# Side-chain edits in a minibinder against an MGMT family protein

The starting design was a 63-residue minibinder directed at an MGMT family protein from Pseudomonadota. All structures and effects on binding described here came from computation, not experiment.

Target sequence: MKSVEAKPKAEHAAILRAIAAIPPGCVASYGEIAARAGLPKRARLVGRVLGETPAGVAPWYRVLRSDGRIAFPPGSREFREQVRRLAAEGVLVRNGRVDLAAHGWERNLDDLLWGPPPPAKKAARGKRRPTGD

Starting binder: SNMSEREELEFKLMMIKGFLYHVNAIKNGEAKAENEPYDGGITPEDDIAEWEKKKAAVLKKLQ

Here is the predicted structure of the unmutated complex.
Amino acid sequence: MKSVEAKPKAEHAAILRAIAAIPPGCVASYGEIAARAGLPKRARLVGRVLGETPAGVAPWYRVLRSDGRIAFPPGSREFREQVRRLAAEGVLVRNGRVDLAAHGWERNLDDLLWGPPPPAKKAARGKRRPTGD
Amino acid sequence: SNMSEREELEFKLMMIKGFLYHVNAIKNGEAKAENEPYDGGITPEDDIAEWEKKKAAVLKKLQ
């Protein structure tokens, strides 16, 4: 039975599990992580959980704002570190932003829940992304 | 993880800075609070004050 009164530890753990589940080469927004953790109205809690997360526990660098922007000042040491980690996984950052359509975890989840089946864009092209690895 | 205490503090400082940058962007209208907007009972300024205190505490330990 799902608890109506989820404890803070359970909420933090659910969010950490959702962050940990972001595959390499993918990114997710605070709101998407909250929704996948079963806490769709707790996007701010995701930020708090990240701020309290010990090193090495979760792939923090795969978490972005909903507009695809990195949540560090451009040009800062922290911004460059996130860009570097994302680049190592083939995720390009342009003007402080990642193309969520190209690198979204399951960006089609919203389409599956609220809209028609995803278009056969990938199947219509029948090939990988046009960039060489 | 096999990080030193200093490395853990530097990581914590980084994550606090990210939180503060994001909340400041929301306060300034440069970002959205997504599905959890700030209401009149809790403001971006409240979160900033709390997390600036956390930042100061970490910086003191790094001295």

The binder's first helix lay across the target, with Phe11, Met14 and Met15 gathered around target Trp60 and Tyr21 resting against target Ala71, Phe72 and Pro73. In the following loop, binder Glu34 hydrogen-bonded near target Gly31 and Ser66, while binder Glu36 paired with target Arg42 and Arg44. The second helix brought Asp47, Glu50 and Trp51 to target Arg48. Each mutant was made from the running best and compared with it.

## 1. N35Q

N35Q came out behind in the prediction. Binder Asn35, in the loop, only grazed target Pro40, Lys41 and Ala43, and the longer glutamine made similarly faint contact with Gly31, Ala43 and Arg44. Among other shifts, binder Glu34 left target Tyr30 and binder Glu36 lost its hydrogen bond to the target Ala43 backbone, suggesting that the edit disturbed its neighbors.

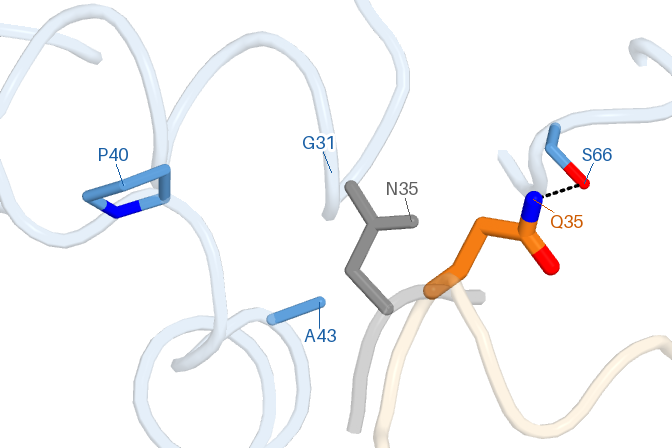
N35Q near target Gly31, Pro40, Ala43 and Ser66, with the old side chain in gray, the new one in orange and target residues in blue. Dashes in these pictures mark polar contacts in a single prediction; the discussion ignores those that don't recur across predictions.

## 2. K12E

K12E was predicted to be harmless, though no improvement. Lys12, on the binder's first helix, just brushed target Gly51, and glutamate made no lasting contact. The charge reversal probably mattered little because the position was peripheral. The starting design remained the running best.

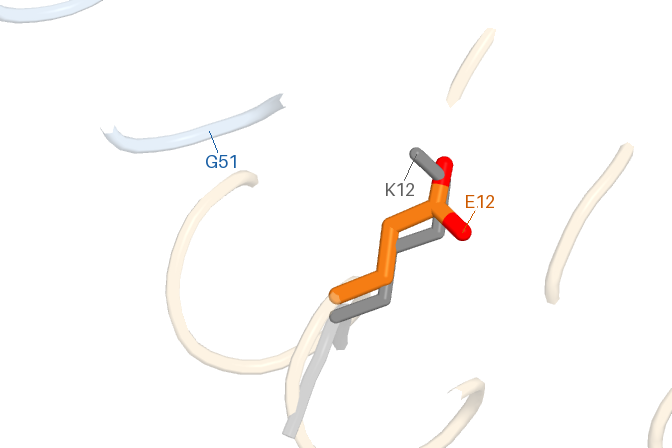
K12E beside target Gly51.

## 3. S4T

The S4T mutant came out level in the prediction and was not kept. Neither serine nor threonine, near the start of the binder's first helix, stayed in touch with the target, so the added methyl group had no target surface to pack against.

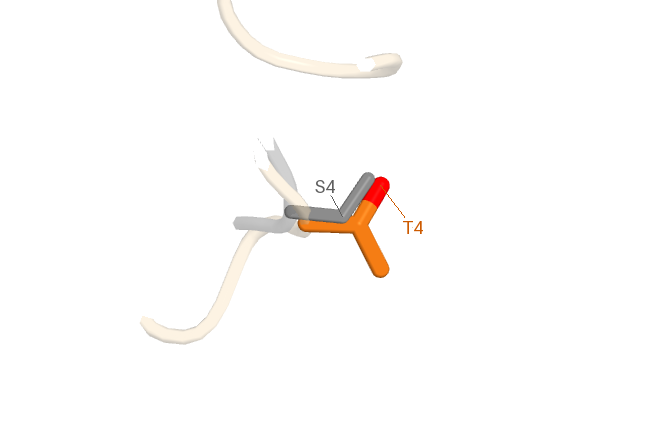
S4T, with no target residue close enough to be drawn.

## 4. M15V

M15V was predicted to be very harmful. Met15, on the binder's first helix, had nestled against target Leu50, Gly51 and Trp60, whereas the mutant could not be placed reliably on the target. Valine is also nonpolar, but it is short and branches near the backbone, so it probably could not fill the same space.

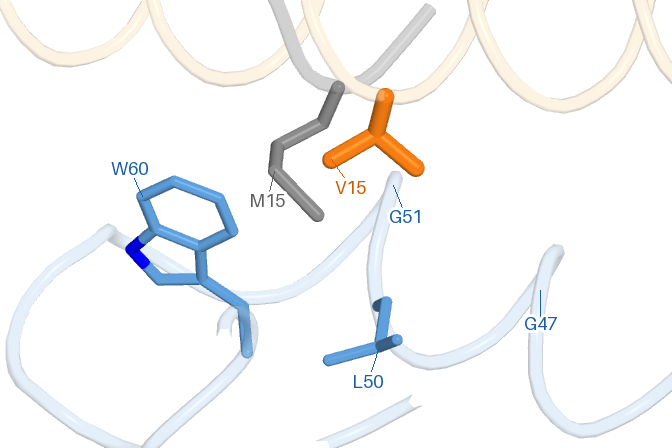
M15V among target Gly47, Leu50, Gly51 and Trp60.

## 5. M15R

At the same position, M15R came out far behind in the prediction. Arginine still lay against target Gly51 and Trp60 but lost methionine's contact with Leu50, and the backbone of binder Glu36 lost a hydrogen bond to target Arg44. Length alone was evidently insufficient: a charged tip is likely a poor match for this nonpolar site.

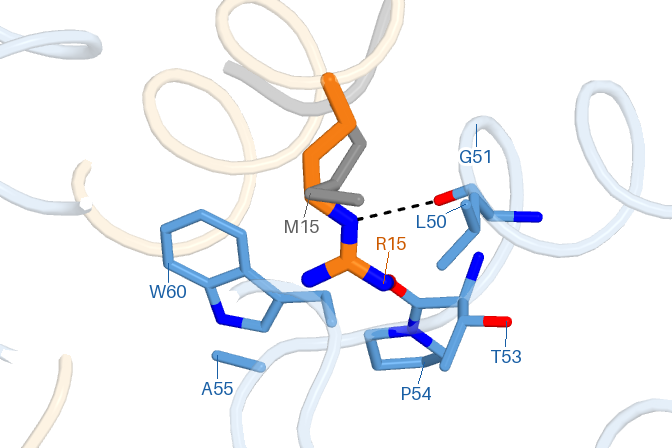
M15R among target Leu50, Gly51, Thr53, Pro54, Ala55 and Trp60.

## 6. A25W

A25W was predicted to be helpful and became the running best. Ala25, late in the binder's first helix, scarcely reached target Arg65, whereas tryptophan packed against it. A broad aromatic ring suits arginine's long chain and flat, charged end, which may explain the gain.

The surrounding contacts also shifted. Binder Phe19 and Ile26 met target Arg44, and binder Glu34 gained a backbone hydrogen bond with target Arg42. In exchange, binder His22 left target Arg65, and Glu34 left target Ser29 and Tyr30.

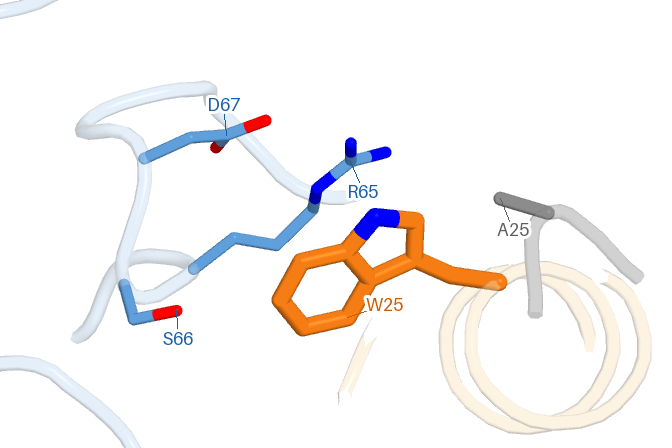
A25W beside target Arg65, Ser66 and Asp67.

## 7. F19Y

F19Y made no clear difference in the prediction and was not carried forward. Like phenylalanine, tyrosine on the binder's first helix rested against target Arg44, Gly47 and Arg48, and it added a hydrogen bond to Arg44. Such a bond may only replace one made to water, leaving the shared ring as the likely useful feature.

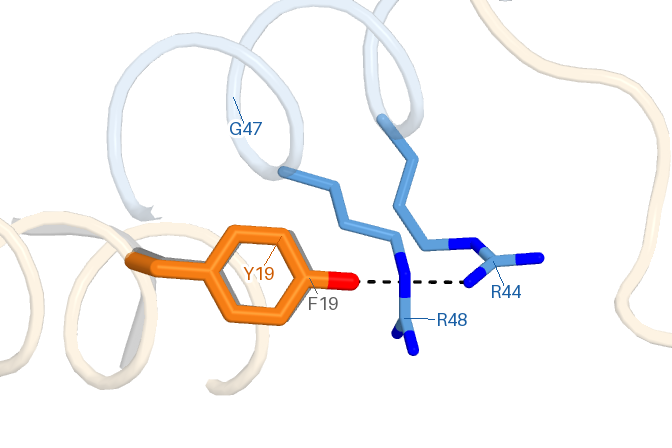
F19Y against target Arg44, Gly47 and Arg48.

## 8. E34F

E34F was predicted to be harmful. In the binder's loop, Glu34 had hydrogen-bonded to target Ser66 and the Gly31 backbone, while its own backbone bonded with target Arg42 and Ala43. Phenylalanine gave up all of this and lay against target Asp67 instead. Binder Asn35 also lost hold of target Ala43. Binder Asp39 and Ile42 gained contacts with target Arg44, but these apparently could not replace the loop's polar anchor.

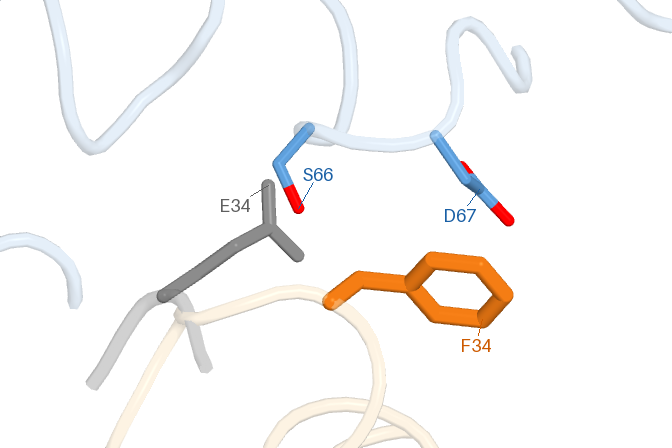
E34F near target Ser66 and Asp67, with the old binder laid onto the new pose.

## 9. E34A

E34A came out behind in the prediction. Alanine had no lasting contact where glutamate had engaged target Gly31 and Ser66, and binder Asn35 again lost its bond to the target Ala43 backbone. Target Arg44 lost binder Phe19 and Ile26, although it gained Ile42. Since both small and large nonpolar replacements fell short, the missing carboxylate was a likelier cause than crowding.

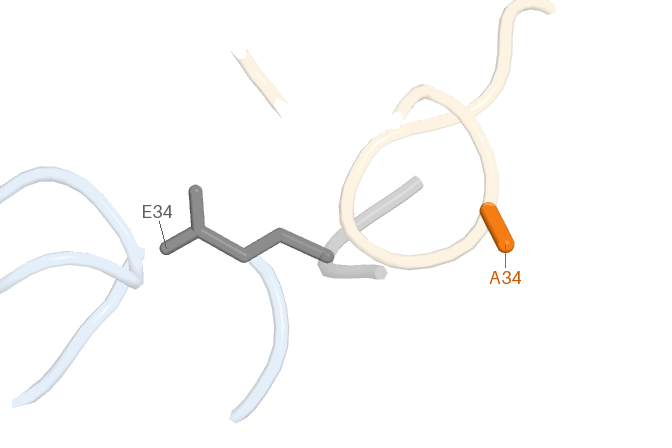
E34A, with the old binder laid onto the new pose and no target residue close enough to be drawn.

## 10. E36S

The E36S mutant fell far behind in the prediction, with no dependable binding pose. In the running best, binder Glu36 held the target through a backbone-to-backbone hydrogen bond with Lys41. Serine could in principle make that bond too, so the contacts did not explain the loss. Removing a negative charge near target Lys41, Arg42 and Arg44 may have contributed.

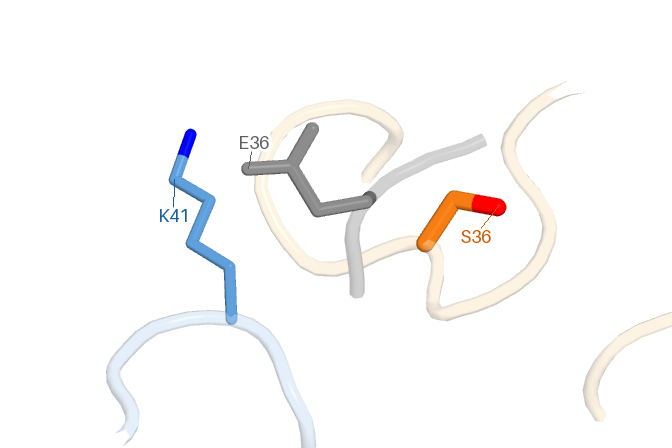
E36S near target Lys41, with the mutant laid onto the earlier design's pose.

## 11. M15V

Repeated in the binder carrying Trp25, M15V was again predicted to be very harmful. Methionine had retained its contacts with target Leu50, Gly51 and Trp60, and shortening it once more left the binder's placement uncertain. The improvement near target Arg65 apparently could not offset a poor fit here.

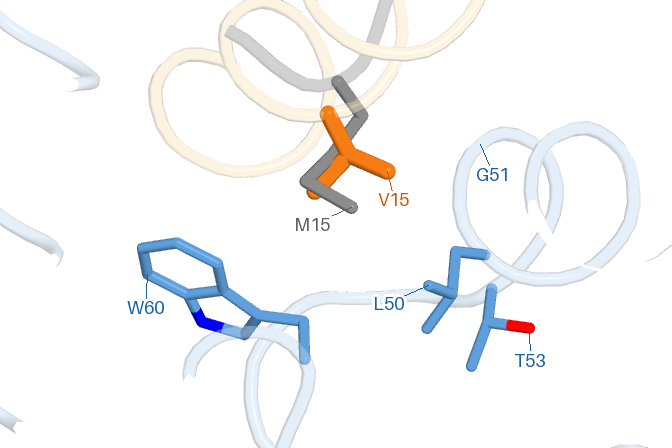
M15V among target Leu50, Gly51, Thr53 and Trp60.

## 12. G18M

G18M came out ahead in the prediction and joined A25W in the running best. Lacking a side chain, Gly18 on the binder's first helix had only skimmed target Phe72. Methionine reached both Phe72 and Leu50, probably filling empty nonpolar space next to binder Met14 and Met15. It also favors helix formation more than glycine does, which may have helped.

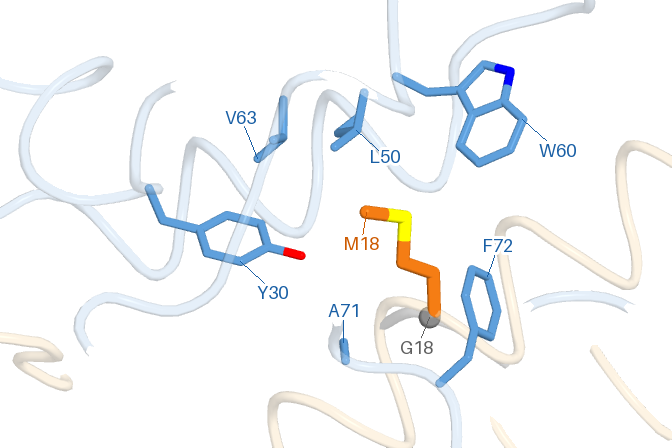
G18M among target Tyr30, Leu50, Trp60, Val63, Ala71 and Phe72.

## 13. N24R

N24R was predicted to be harmless but brought no gain, and was set aside. Asn24 on the binder's first helix made no persistent contact with the target, and neither did the longer, charged arginine. The position probably faced solvent, where either polar side chain is comfortable.

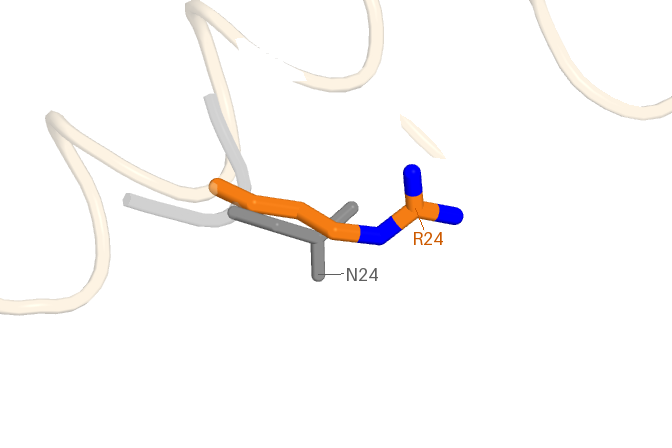
N24R, with no target residue close enough to be drawn.

## 14. M15W

M15W came out far behind in the prediction. Binder Met15 had fitted against target Leu50, Gly51 and Trp60, but tryptophan yielded no trustworthy pose, perhaps because its rigid double ring was too bulky. Together with the valine and arginine mutants, this suggested a site that required a long, slim, uncharged side chain.

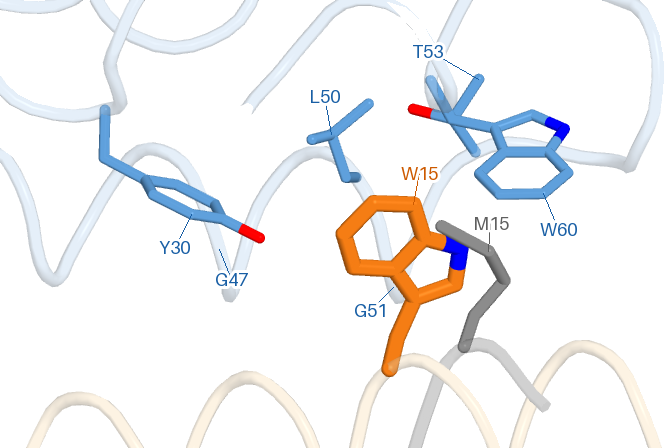
M15W among target Tyr30, Gly47, Leu50, Gly51, Thr53 and Trp60.

## 15. H22Y

H22Y was predicted to be helpful, and the mutant became the running best. His22, on the binder's first helix, had leaned on target Tyr30. Tyrosine preserved that contact and extended to target Ala43, against which binder Glu34 now also packed. The larger ring probably closed a gap between the two target residues.

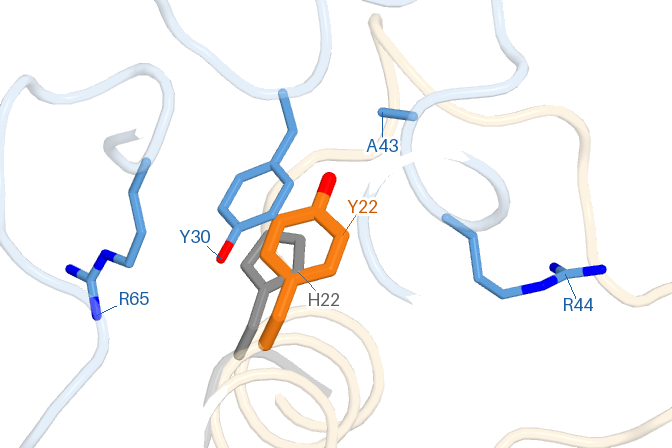
H22Y among target Tyr30, Ala43, Arg44 and Arg65.

## 16. I26V

With I26V, the prediction was essentially unchanged, and isoleucine was retained. Both side chains, late in the binder's first helix, touched target Arg44. Binder Tyr22 gained contact with Arg44 and binder Asp39 formed a salt bridge with target Arg42, while binder Phe19 and Asn35 withdrew from Arg44 and Asn35 lost its bond to target Ala43. These shifts may have canceled out.

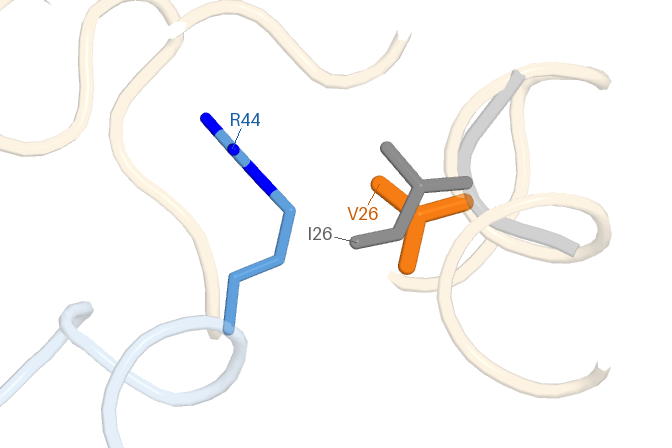
I26V beside target Arg44.

## 17. E34Q

Although conservative, E34Q was predicted to be harmful. Binder Glu34 had packed against target Gly31 and Ala43 and hydrogen-bonded to Ser66 and the Ala43 backbone, but glutamine kept no regular contact. Binder Tyr22 and Asn35 also lost contacts with target Ala43, and binder Trp25 left target Asp67. Glutamine is nearly glutamate's shape but neutral, so this mutant, like those with phenylalanine and alanine, pointed to a need for the carboxylate.

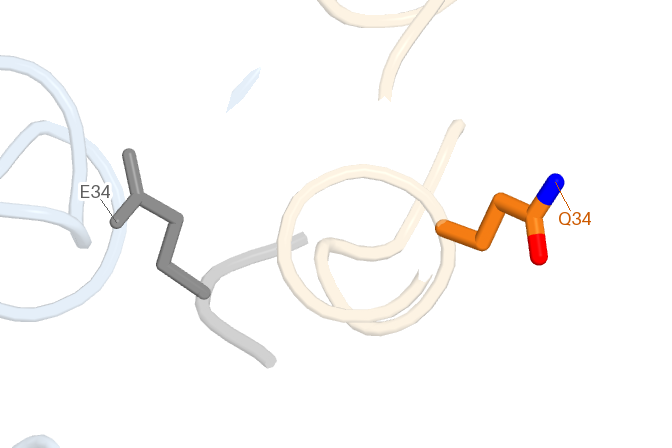
E34Q, with the old binder laid onto the new pose and no target residue close enough to be drawn.

## 18. M14R

M14R came out even in the prediction and was not adopted. Arginine on the binder's first helix kept methionine's packing against target Trp60, Phe72 and Glu78, presumably through its long hydrocarbon stem. Its charge lay close to target Arg85, and that repulsion may have offset any attraction to Glu78.

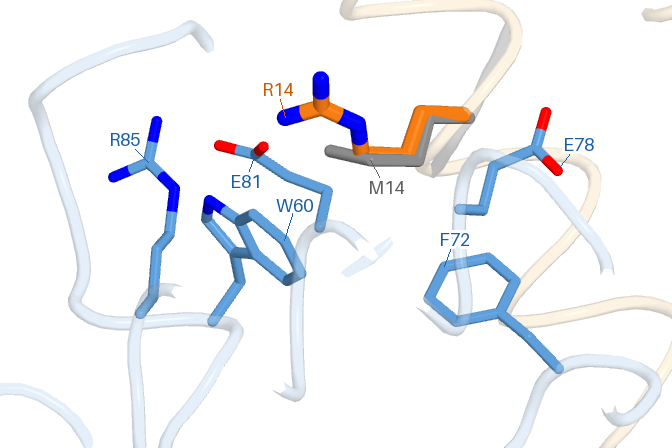
M14R among target Trp60, Phe72, Glu78, Glu81 and Arg85.

## The resulting design and what the target favors

The best design overall carried A25W, G18M and H22Y. It came out far ahead of the starting design in the prediction, with a confidently modeled interface.

Final binder: SNMSEREELEFKLMMIKMFLYYVNWIKNGEAKAENEPYDGGITPEDDIAEWEKKKAAVLKKLQ

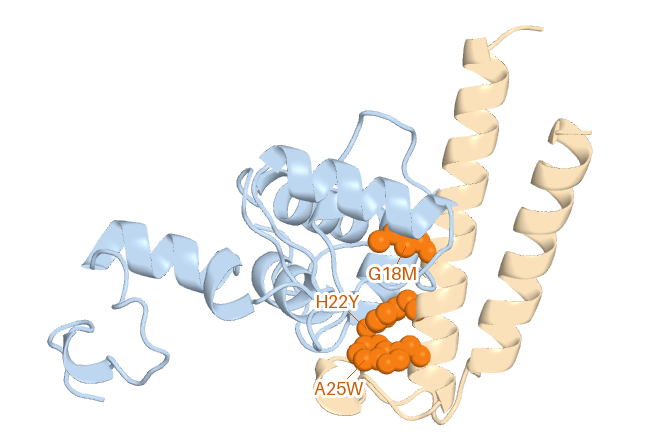
The final complex, with the target in pale blue, the binder in pale orange and the side chains that differ from the start as orange spheres.

The predictions favored a helix that covered target Leu50, Trp60 and Phe72 with well-fitted nonpolar side chains. Methionine was strongly preferred at binder position 15 and improved on glycine at 18, while position 14 accepted methionine or arginine. Further along, aromatic rings suited the target: phenylalanine or tyrosine at binder position 19 against target Arg44 and Arg48, tyrosine at 22 against target Tyr30 and Ala43, and tryptophan at 25 against target Arg65. Each accepted edit enlarged a side chain that already bordered the target.

In the binder's loop, the predictions favored glutamate at 34 for bonding to target Ser66, asparagine at 35 beside the backbone of target Ala43 and Arg44, and glutamate at 36, which paired with target Arg42 in the final model. Binder Phe11, Lys17, Tyr21, Tyr38, Asp47, Glu50 and Trp51 also contributed contacts but were never varied.

The edits to avoid, on these predictions, were a short, charged or bulky replacement for binder Met15, removal of either loop glutamate, and lengthening of Asn35. Edits at binder positions 4, 12 and 24, which had little or no contact with the target, offered no predicted benefit.